# A minibinder on the helical face of a formate dehydrogenase subunit

The surface covered by this 94-residue minibinder lay on the F4B subunit of formate dehydrogenase from Alphaproteobacteria. Several helices and their connecting loops formed a patch of nonpolar side chains, accompanied by acidic residues, arginines and exposed backbone.

Target sequence: MNNHAQNPVDGDLAPDAAMFLHLVERLMATQPELTPVQAGILVAAREDIARDSRTFARLFGMAHAIVLRELNALVQSGDLLTVTKRDARTLRTHYLPTTGRTSTDNPDLPPHSPAG

Starting binder: PLTREQRLRRAFRAWLRREAIEYLRGVPGYRIPSGDSRAYAYALYLFMLRLDEALGYDYDYYDDYDDYPYYDYEDPYYRRLFDEFLREVYRELQ

Modelled complex:
């Protein structure tokens, strides 16, 4: 039981970080197959915060190898991200959200909300 | 005062630690198989975070991309450390 602290929150969590984590948590609730890092990668790409593996790793303090592992699994398991470029020497991988309204976001199906 | 990037980094890492611990408590007596399982991924996050802490890395000090700590979790040495770490975490979480 937390201090019900539903919203305490002065110095606990800055509003911009709170918004990002809120979006990640909502994505995970609607797509429970995603790992937290996969969800973070996807939200960061959708929000134009980070669209390559090294930028994501630096911004979020993650080992680049872990980011690549999660990214590769995310790209292989679904149509949520599209790789646009890979550097063969550094393995830095650039990507975009696969688009907000194509096969994965078919309007006739219950959509996954891209934003909270 | 922290920059926006520092705030986001700290918040994400703290949240990730919490998520990993909560998930791994739900994985009873499980030995992590290959690197593709969900439990393996959560354990890898926790290992990275604890290793960074043990080595005294402060990501707020490292700018851009240069002094980023690297470890190759596919290296047999790190895999053995990771396997030992996992046994201790599961024992602790039970």
């Amino acid at each position: 039981m937390n201090n019900h602290a539903q919203n305490p929150v002065d110095g606990d969590l800055a509003p911009d970080a709170a918004m990002f984590l809120h979006l990640v948590e909502r994505l995970m609730a609607t797509q429970p197959e995603l790992t937290p890092v996969q969800a973070g990668i996807l939200v960061a790409a959708r929000e134009d915060i980070a669209r390559d593996s090294r930028t994501f790793a630096r911004l979020f303090g993650m080992a680049h190898a872990i980011v690549l592992r999660e990214l590769n699994a995310l790209v292989q398991s679904g149509d949520l991200l599209t790789v646009t470029k890979r550097d063969a020497r550094t393995l830095r991988t650039h990507y975009l959200p696969t688009t907000g309204r194509t096969s994965t976001d078919n309007p006739d199906l219950p959509p996954h909300s891209p934003a909270g | 005062p922290l920059t926006r990037e520092q705030r986001l980094r700290r918040a994400f890492r703290a949240w990730l630690r919490r998520e990993a611990i909560e998930y791994l408590r739900g994985v009873p007596g499980y030995r992590i198989p290959s690197g593709d399982s969900r439990a393996y991924a959560y354990a890898l996050y926790l290992f990275m975070l604890r290793l960074d802490e043990a080595l005294g890395y402060d990501y707020d000090y490292y700018d851009d991309y240069d002094d980023y700590p690297y470890y190759d979790y596919e290296d047999p040495y790190y895999r053995r450390l990771f396997d030992e770490f996992l046994r201790e975490v599961y024992r602790e979480l039970q």

The structures and binding effects described here were all computed, and none was measured. Each design combined three swaps in the binder and was compared with the template, the best design up to that point.

## The first helix and the nonpolar patch

The first design combined Phe12→Ile, Gly35→Ala and Tyr42→Glu. Phe12 had rested against target Phe20, Phe60 and Met62, the Gly35 backbone had hydrogen-bonded to target Arg69, and Tyr42 had covered target Pro36. Predicted binding was greatly reduced. The binder could no longer be placed with confidence, possibly because two aromatic surfaces disappeared together.

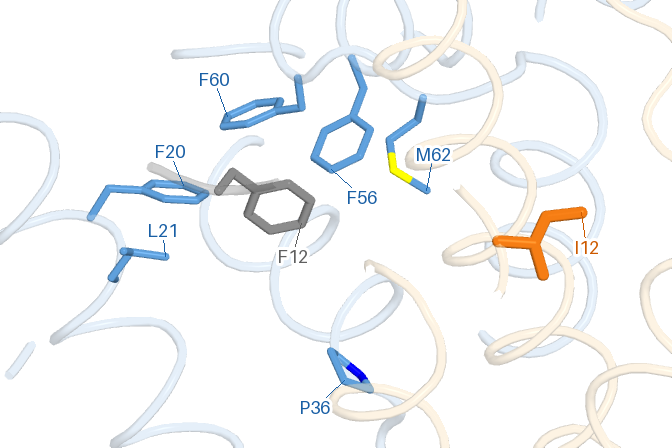
Phe12→Ile, laid onto the earlier pose near target Phe20, Phe60 and Met62, with the old side chain gray, the new one orange and target residues blue. Each close-up shows one of several predicted models, with close polar atoms joined by dashes; some don't hold up in repeat predictions, and the text doesn't count them.

Leu16→Tyr, Asp66→Tyr and Tyr68→Phe came next. On the target, Leu16 had contacted Pro36, Val37 and Met62, Asp66 had grazed Arg54, and Tyr68 had lain against Met62 and Ala63. The swaps sharply reduced predicted binding. Neither Tyr16 nor Phe68 retained target Met62, and Tyr66 found no steady partner. A tyrosine may have been too bulky for the leucine's site.

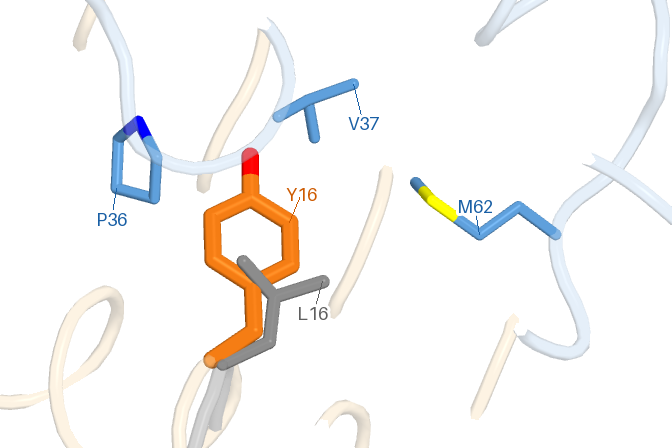
Leu16→Tyr beside target Pro36, Val37 and Met62.

Another design carried Arg7→His, Leu8→Gly and Ala41→Gly. Arg7 had touched target Ala14 and paired with Asp16, Leu8 had nestled among target Ala17, Phe20 and Phe60, and Ala41 had brushed target Glu70. Predicted binding fell steeply, and no reliable placement emerged. The glycines plausibly removed nonpolar packing while loosening two binder helices.

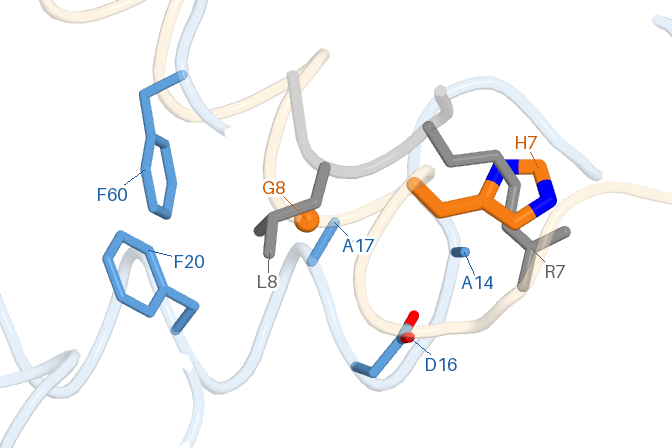
Leu8→Gly and Arg7→His with target Ala14, Asp16, Ala17, Phe20 and Phe60.

## The second helix and nearby loops

Arg38→Leu, Tyr42→Leu and Tyr68→Ile were made together. Arg38 had hydrogen-bonded to the target backbone at Pro32, Glu33 and Leu34, while Tyr42 had met target Pro36, and Tyr68 target Met62 and Ala63. Predicted binding was much reduced. The binder shifted, with Leu38 against target Thr35 and the other new residues lacking steady contacts. Leucine's side chain cannot donate hydrogen bonds, which may have freed the binder to slide.

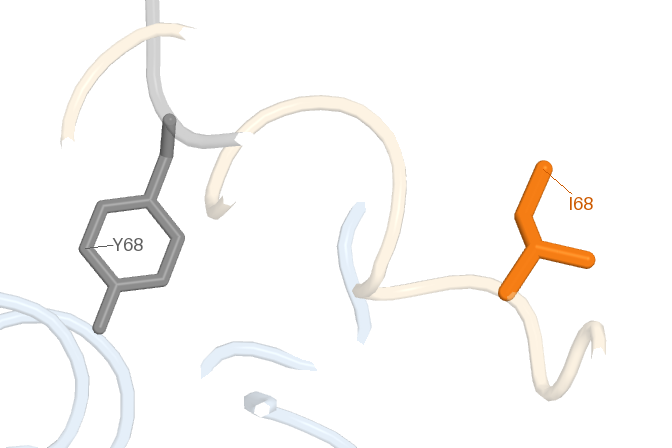
Tyr68→Ile, with the old binder laid onto the new pose and no target residue near enough to draw.

Before the swaps Tyr40→Asn, Ala41→Phe and Asp64→Asn, Tyr40 had leaned on target Arg69, while Ala41 and Asp64 had skimmed target Glu70 and Arg58, respectively. A large reduction in predicted binding followed. Asn40 disengaged, Asn64 grazed target Arg54, and Phe41 reached target Val37 and Ile66. Binder Phe12 and Leu16 both lost target Met62, suggesting that the added ring disturbed neighboring packing.

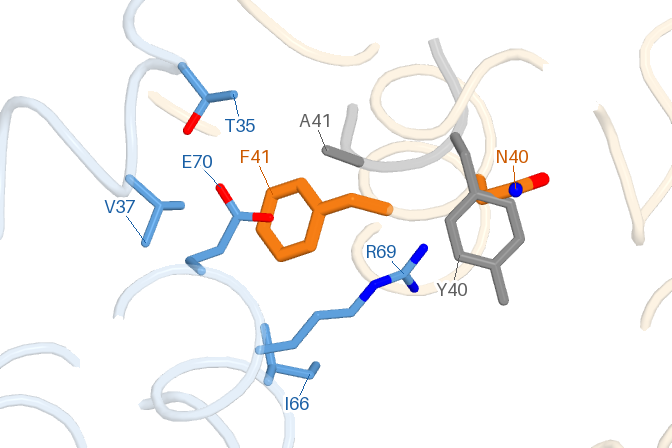
Ala41→Phe and Tyr40→Asn near target Val37, Ile66, Arg69 and Glu70.

Arg38→Leu returned alongside Leu44→Val and Tyr68→Met. Arg38 had held the target's Pro32–Leu34 backbone, Leu44 had lightly touched target Ile66 and Arg69, and Tyr68 had covered target Met62 and Ala63. Predicted binding was strongly reduced. The binder shifted, Leu38 only grazed target Thr35, and Val44 and Met68 had no lasting partners. Two shifts with Leu38 suggested an anchoring role for the arginine, although position 68 changed both times too.

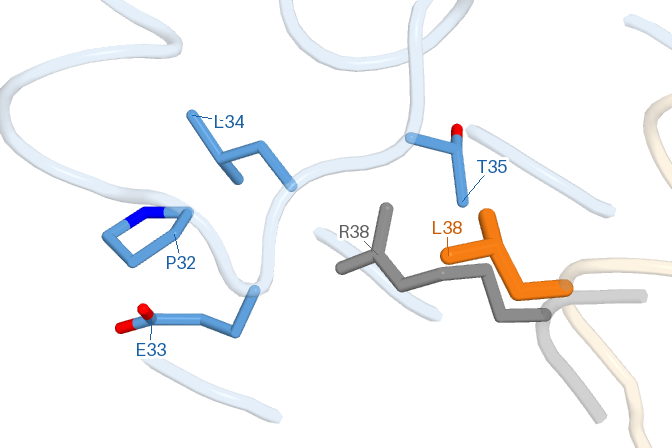
Arg38→Leu beside target Pro32, Glu33, Leu34 and Thr35.

## The aromatic center and its surroundings

Arg4→Gln, Phe12→Leu and Tyr42→Phe altered, respectively, a salt bridge to target Asp16, the ring against target Phe20, Phe60 and Met62, and a contact with target Pro36. Predicted binding dropped far below the template's. Gln4 hydrogen-bonded to Asp16, Phe42 kept Pro36, and Leu12 touched target Phe20, Leu21, Leu59 and Phe60. Binder Tyr45, however, lost its packing against target Pro36 and Glu70. Leucine perhaps supplied the nonpolar character of Phe12 without its shape.

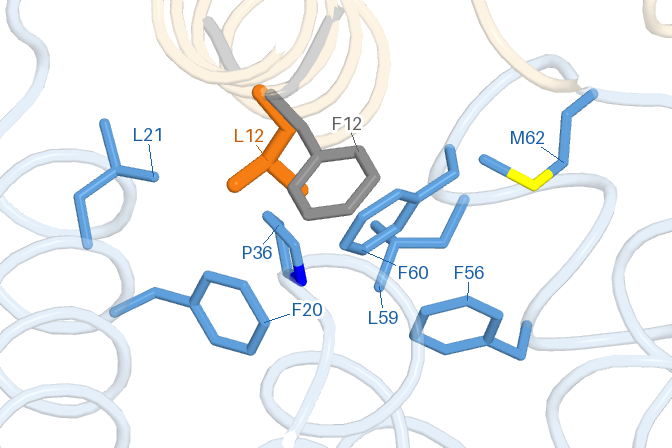
Phe12→Leu among target Phe20, Leu21, Leu59, Phe60 and Met62.

The next design introduced Arg18→Tyr, Tyr40→Asp and Tyr73→Gln. Arg18 had lacked a steady partner, whereas both tyrosines had lain against target Arg69. Predicted binding was reduced. Tyr18 reached target Asn7, but Asp40 scarcely met Arg69 and Gln73 disengaged. The new peripheral contact apparently did not compensate for the two rings removed.

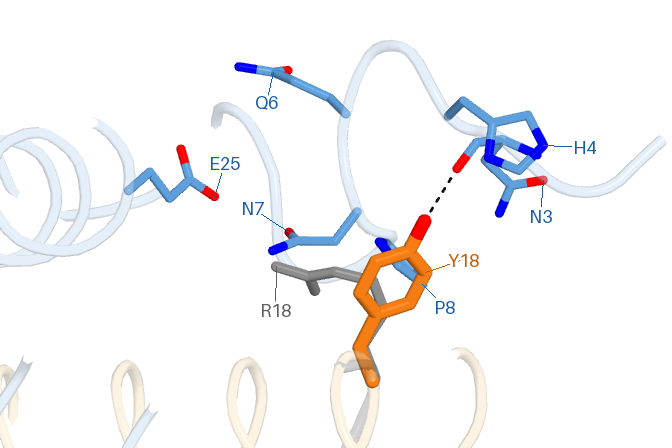
Arg18→Tyr near target Gln6, Asn7, Pro8 and Glu25.

Glu5→Ala, Leu8→His and Phe12→Val all lay in the first helix. Glu5 had paired with target Arg58 and touched Leu59, while Leu8 and Phe12 had shared target Phe20 and Phe60. This combination greatly reduced predicted binding. His8 and Val12 still met both rings, but Ala5 made no steady contact and binder Arg7 lost target Ala14 and Asp16. A more polar residue beside a smaller one probably fitted the nonpolar patch poorly.

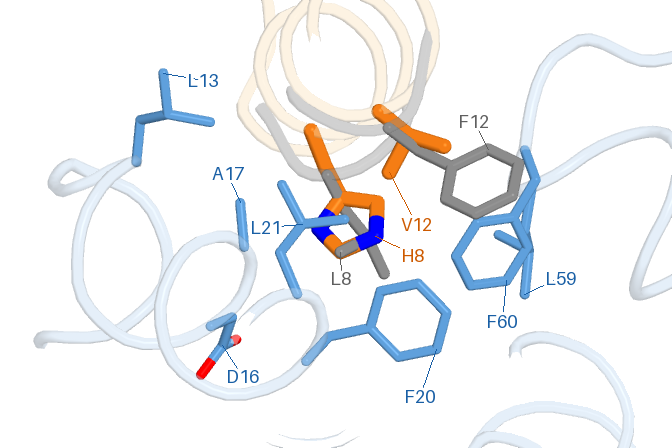
Phe12→Val and Leu8→His with target Ala17, Phe20 and Phe60.

Arg4→Glu, Leu44→Met and Asp64→Glu followed. On the target, Arg4 had paired with Asp16, Leu44 had brushed Ile66 and Arg69, and Asp64 had grazed Arg58. Predicted binding was essentially unchanged. Met44 settled against target Ile66, and Glu64 gained a backbone hydrogen bond to target Arg54 and a salt bridge to Arg92. Glu4 disengaged, and binder Arg7 also lost its bridge to Asp16. Either these ion pairs mattered little or the gains offset them.

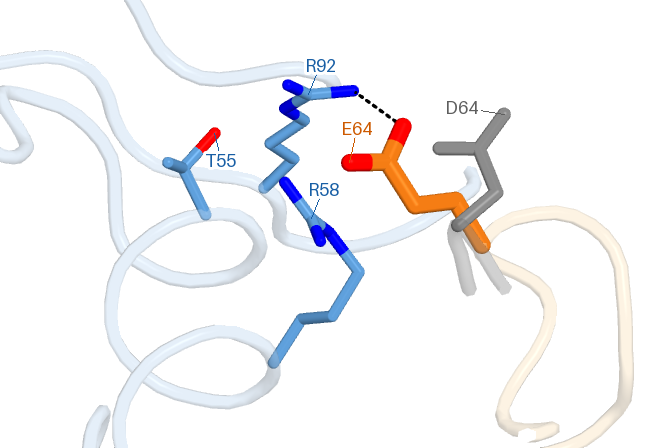
Asp64→Glu near target Thr55, Arg58 and Arg92, with the old binder laid onto the new pose.

## Around target Pro36 and Gly61

In the design with Glu5→Gln, Leu16→Phe and Tyr65→His, the outgoing Glu5 had engaged target Arg58 and Leu59, Leu16 target Pro36, Val37 and Met62, and the Tyr65 backbone target Arg54. Predicted binding was sharply reduced. Gln5 kept only Leu59, Phe16 lost Met62, and His65 had no steady partner. Binder Arg38 also released target Pro32 and Leu34. As with tyrosine, a ring at position 16 may have crowded the interface.

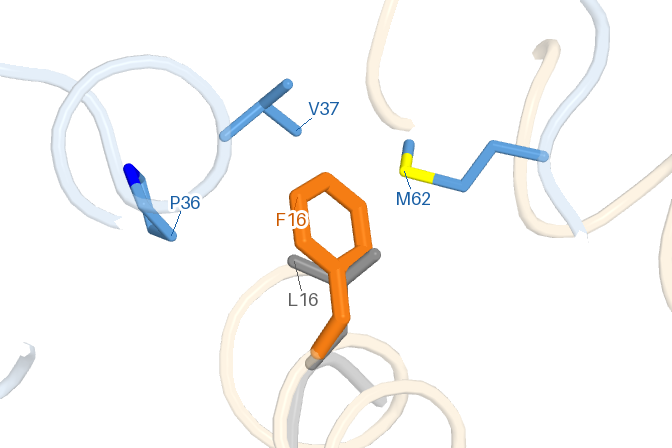
Leu16→Phe beside target Pro36, Val37 and Met62.

Arg13→His, Glu19→Ala and Tyr45→Ala were then combined. Arg13 had bonded to the target Gly61 backbone, and Glu19 had sat near the like-charged target Glu25. Tyr45 had hydrogen-bonded to target Thr35 and Glu70 amid Pro36, Val37 and Ile66. The result was reduced predicted binding. His13 bonded to the target backbone at Phe60 and Gly61, while Ala19 and Ala45 merely brushed target Pro36 and Val37, respectively. Losing the tyrosine likely outweighed any relief of charge repulsion.

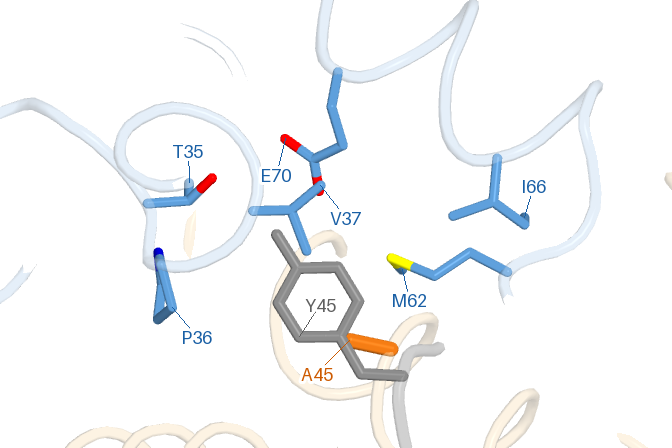
Tyr45→Ala among target Thr35, Pro36, Val37, Ile66 and Glu70.

Another design held Arg9→Glu, Glu19→Met and Tyr68→Trp. Arg9 had bonded to the target Arg58 backbone and lain along Phe60 and Gly61, Glu19 had neighbored target Glu25, and Tyr68 had covered target Met62 and Ala63. Predicted binding was heavily reduced. Glu9 kept the packing without the hydrogen bond, Met19 grazed target Pro36, and Trp68 found no stable contact. Glutamate's inability to donate to a backbone carbonyl may have contributed.

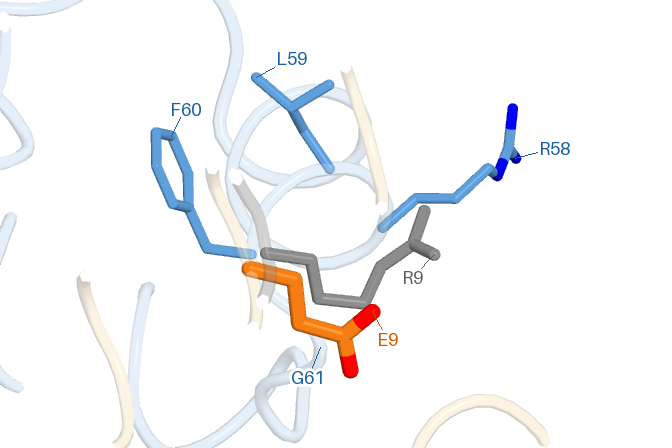
Arg9→Glu alongside target Arg58, Leu59, Phe60 and Gly61.

Glu5→Asp, Tyr59→Met and Asp64→Gly came next. Glu5 had engaged target Arg58 and Leu59, Tyr59 had rested on target Gly61, and Asp64 had skimmed Arg58. Predicted binding stayed about level. The new residues preserved these contacts except for the salt bridge to Arg58, while binder Leu8 and Ala11 gained target Leu59 and Leu21, respectively. That bridge seemed dispensable in this setting. The starting binder remained the template.

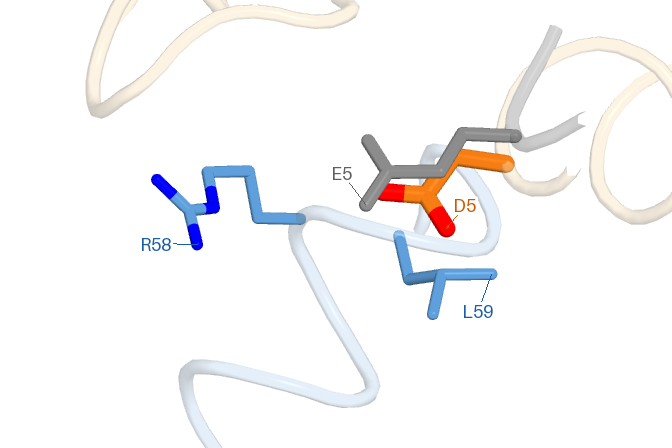
Glu5→Asp beside target Arg58 and Leu59.

## Along the target helix from His64 to Glu70

Tyr68→Pro, Tyr70→Asp and Tyr73→Phe all fell within one binder loop. Tyr68 had covered target Met62 and Ala63, Tyr70 had lacked a steady partner, and Tyr73 had leaned on target Arg69. Predicted binding improved, and this design became the template. Pro68 met target Arg58, Phe73 lay against target Ala65 and Ile66, and Asp70 hydrogen-bonded to the backbone of target His64 and Ala65. Aspartate suits the free amide groups at the start of a helix, so it may have capped this one while proline stiffened the loop. No swap could be credited alone.

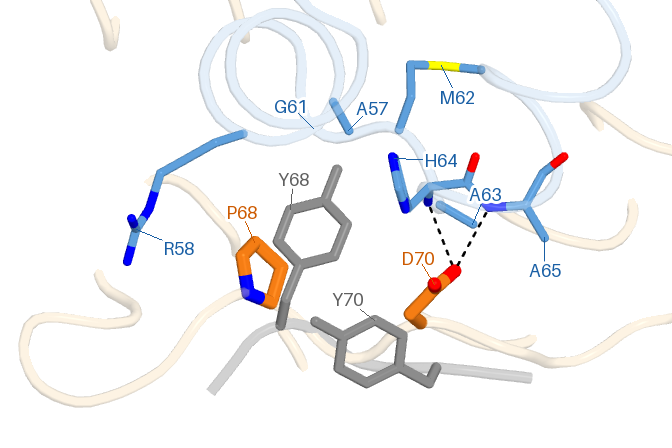
Tyr68→Pro and Tyr70→Asp near target Arg58, Met62, Ala63, His64 and Ala65.

The new template received Ala41→Pro, Arg50→Tyr and Tyr59→Glu. Ala41 had lightly touched target Thr35, Arg69 and Glu70, Arg50 had made no steady contact, and Tyr59 had covered target Gly61. Predicted binding was improved, and these swaps were also carried forward. Pro41 rested against Thr35, neither Tyr50 nor Glu59 steadily engaged the target, and binder Tyr62 took over at Gly61. Proline is often tolerated in a helix's first turn and may have steadied this one, though the contacts explained the gain only partly.

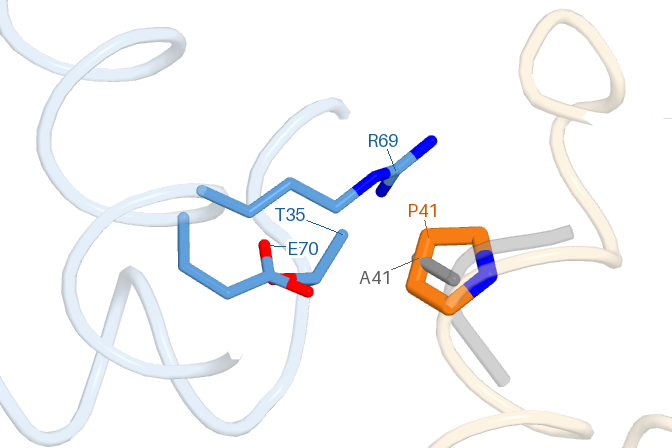
Ala41→Pro with target Thr35, Arg69 and Glu70.

Ala14→Gln, Met48→Asn and Asp67→Glu were made on that template. Binder Ala14 had lacked a steady partner, Met48 had contacted target Met62, Ala63 and Ile66, and Asp67 had paired with target Arg54. There was no appreciable change in predicted binding, and the swaps were not kept. Gln14 stayed free and Glu67 only grazed Arg54. Asn48 retained Met62 and Ile66 and hydrogen-bonded to the Ala63 backbone, perhaps balancing the lost salt bridge.

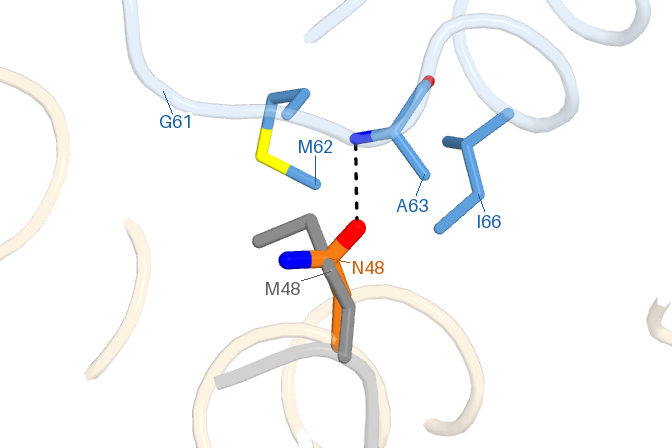
Met48→Asn beside target Gly61, Met62, Ala63 and Ile66.

## The interface as a whole

The best design overall carried Ala41→Pro, Arg50→Tyr, Tyr59→Glu, Tyr68→Pro, Tyr70→Asp and Tyr73→Phe. Its interface was modelled with confidence, and its predicted binding was improved over the start.

Final binder: PLTREQRLRRAFRAWLRREAIEYLRGVPGYRIPSGDSRAYPYALYLFMLYLDEALGYDEDYYDDYDDPPDYDFEDPYYRRLFDEFLREVYRELQ

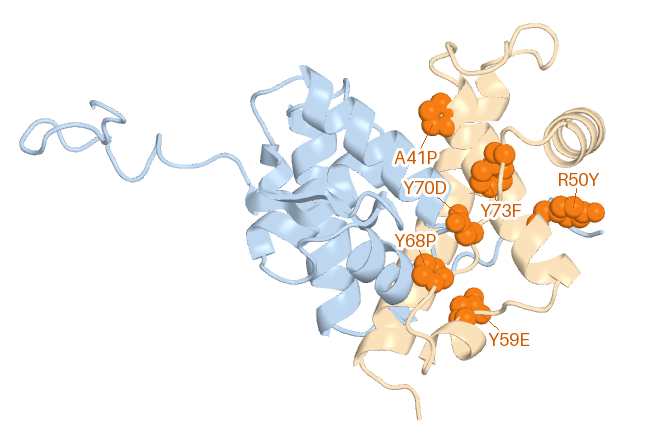
The final complex, with the target pale blue, the binder pale orange and side chains that differ from the start as orange spheres.

Because swaps always came in groups, preferences at single positions remained inferences. The predictions favored keeping binder Leu8, Phe12 and Leu16 against the target's nonpolar patch of Phe20, Pro36, Val37, Phe60 and Met62. Binder Trp15 also made broad contact but was never varied. Around this core, they favored hydrogen-bond donors at binder Arg9 and Arg38, facing the target backbone, and Tyr45, which combined packing with polar bonds. The gains came with prolines at binder positions 41 and 68, an aspartate at 70 facing the start of the target's His64 helix, and a nonpolar ring at 73.

Peripheral salt bridges appeared more negotiable, as did binder positions 48, 59 and 64. The predictions disfavored designs with glycine or histidine at binder position 8, a smaller aliphatic residue at 12, a ring at 16 or 41, alanine at 45, or a side chain unable to donate hydrogen bonds at 9 or 38.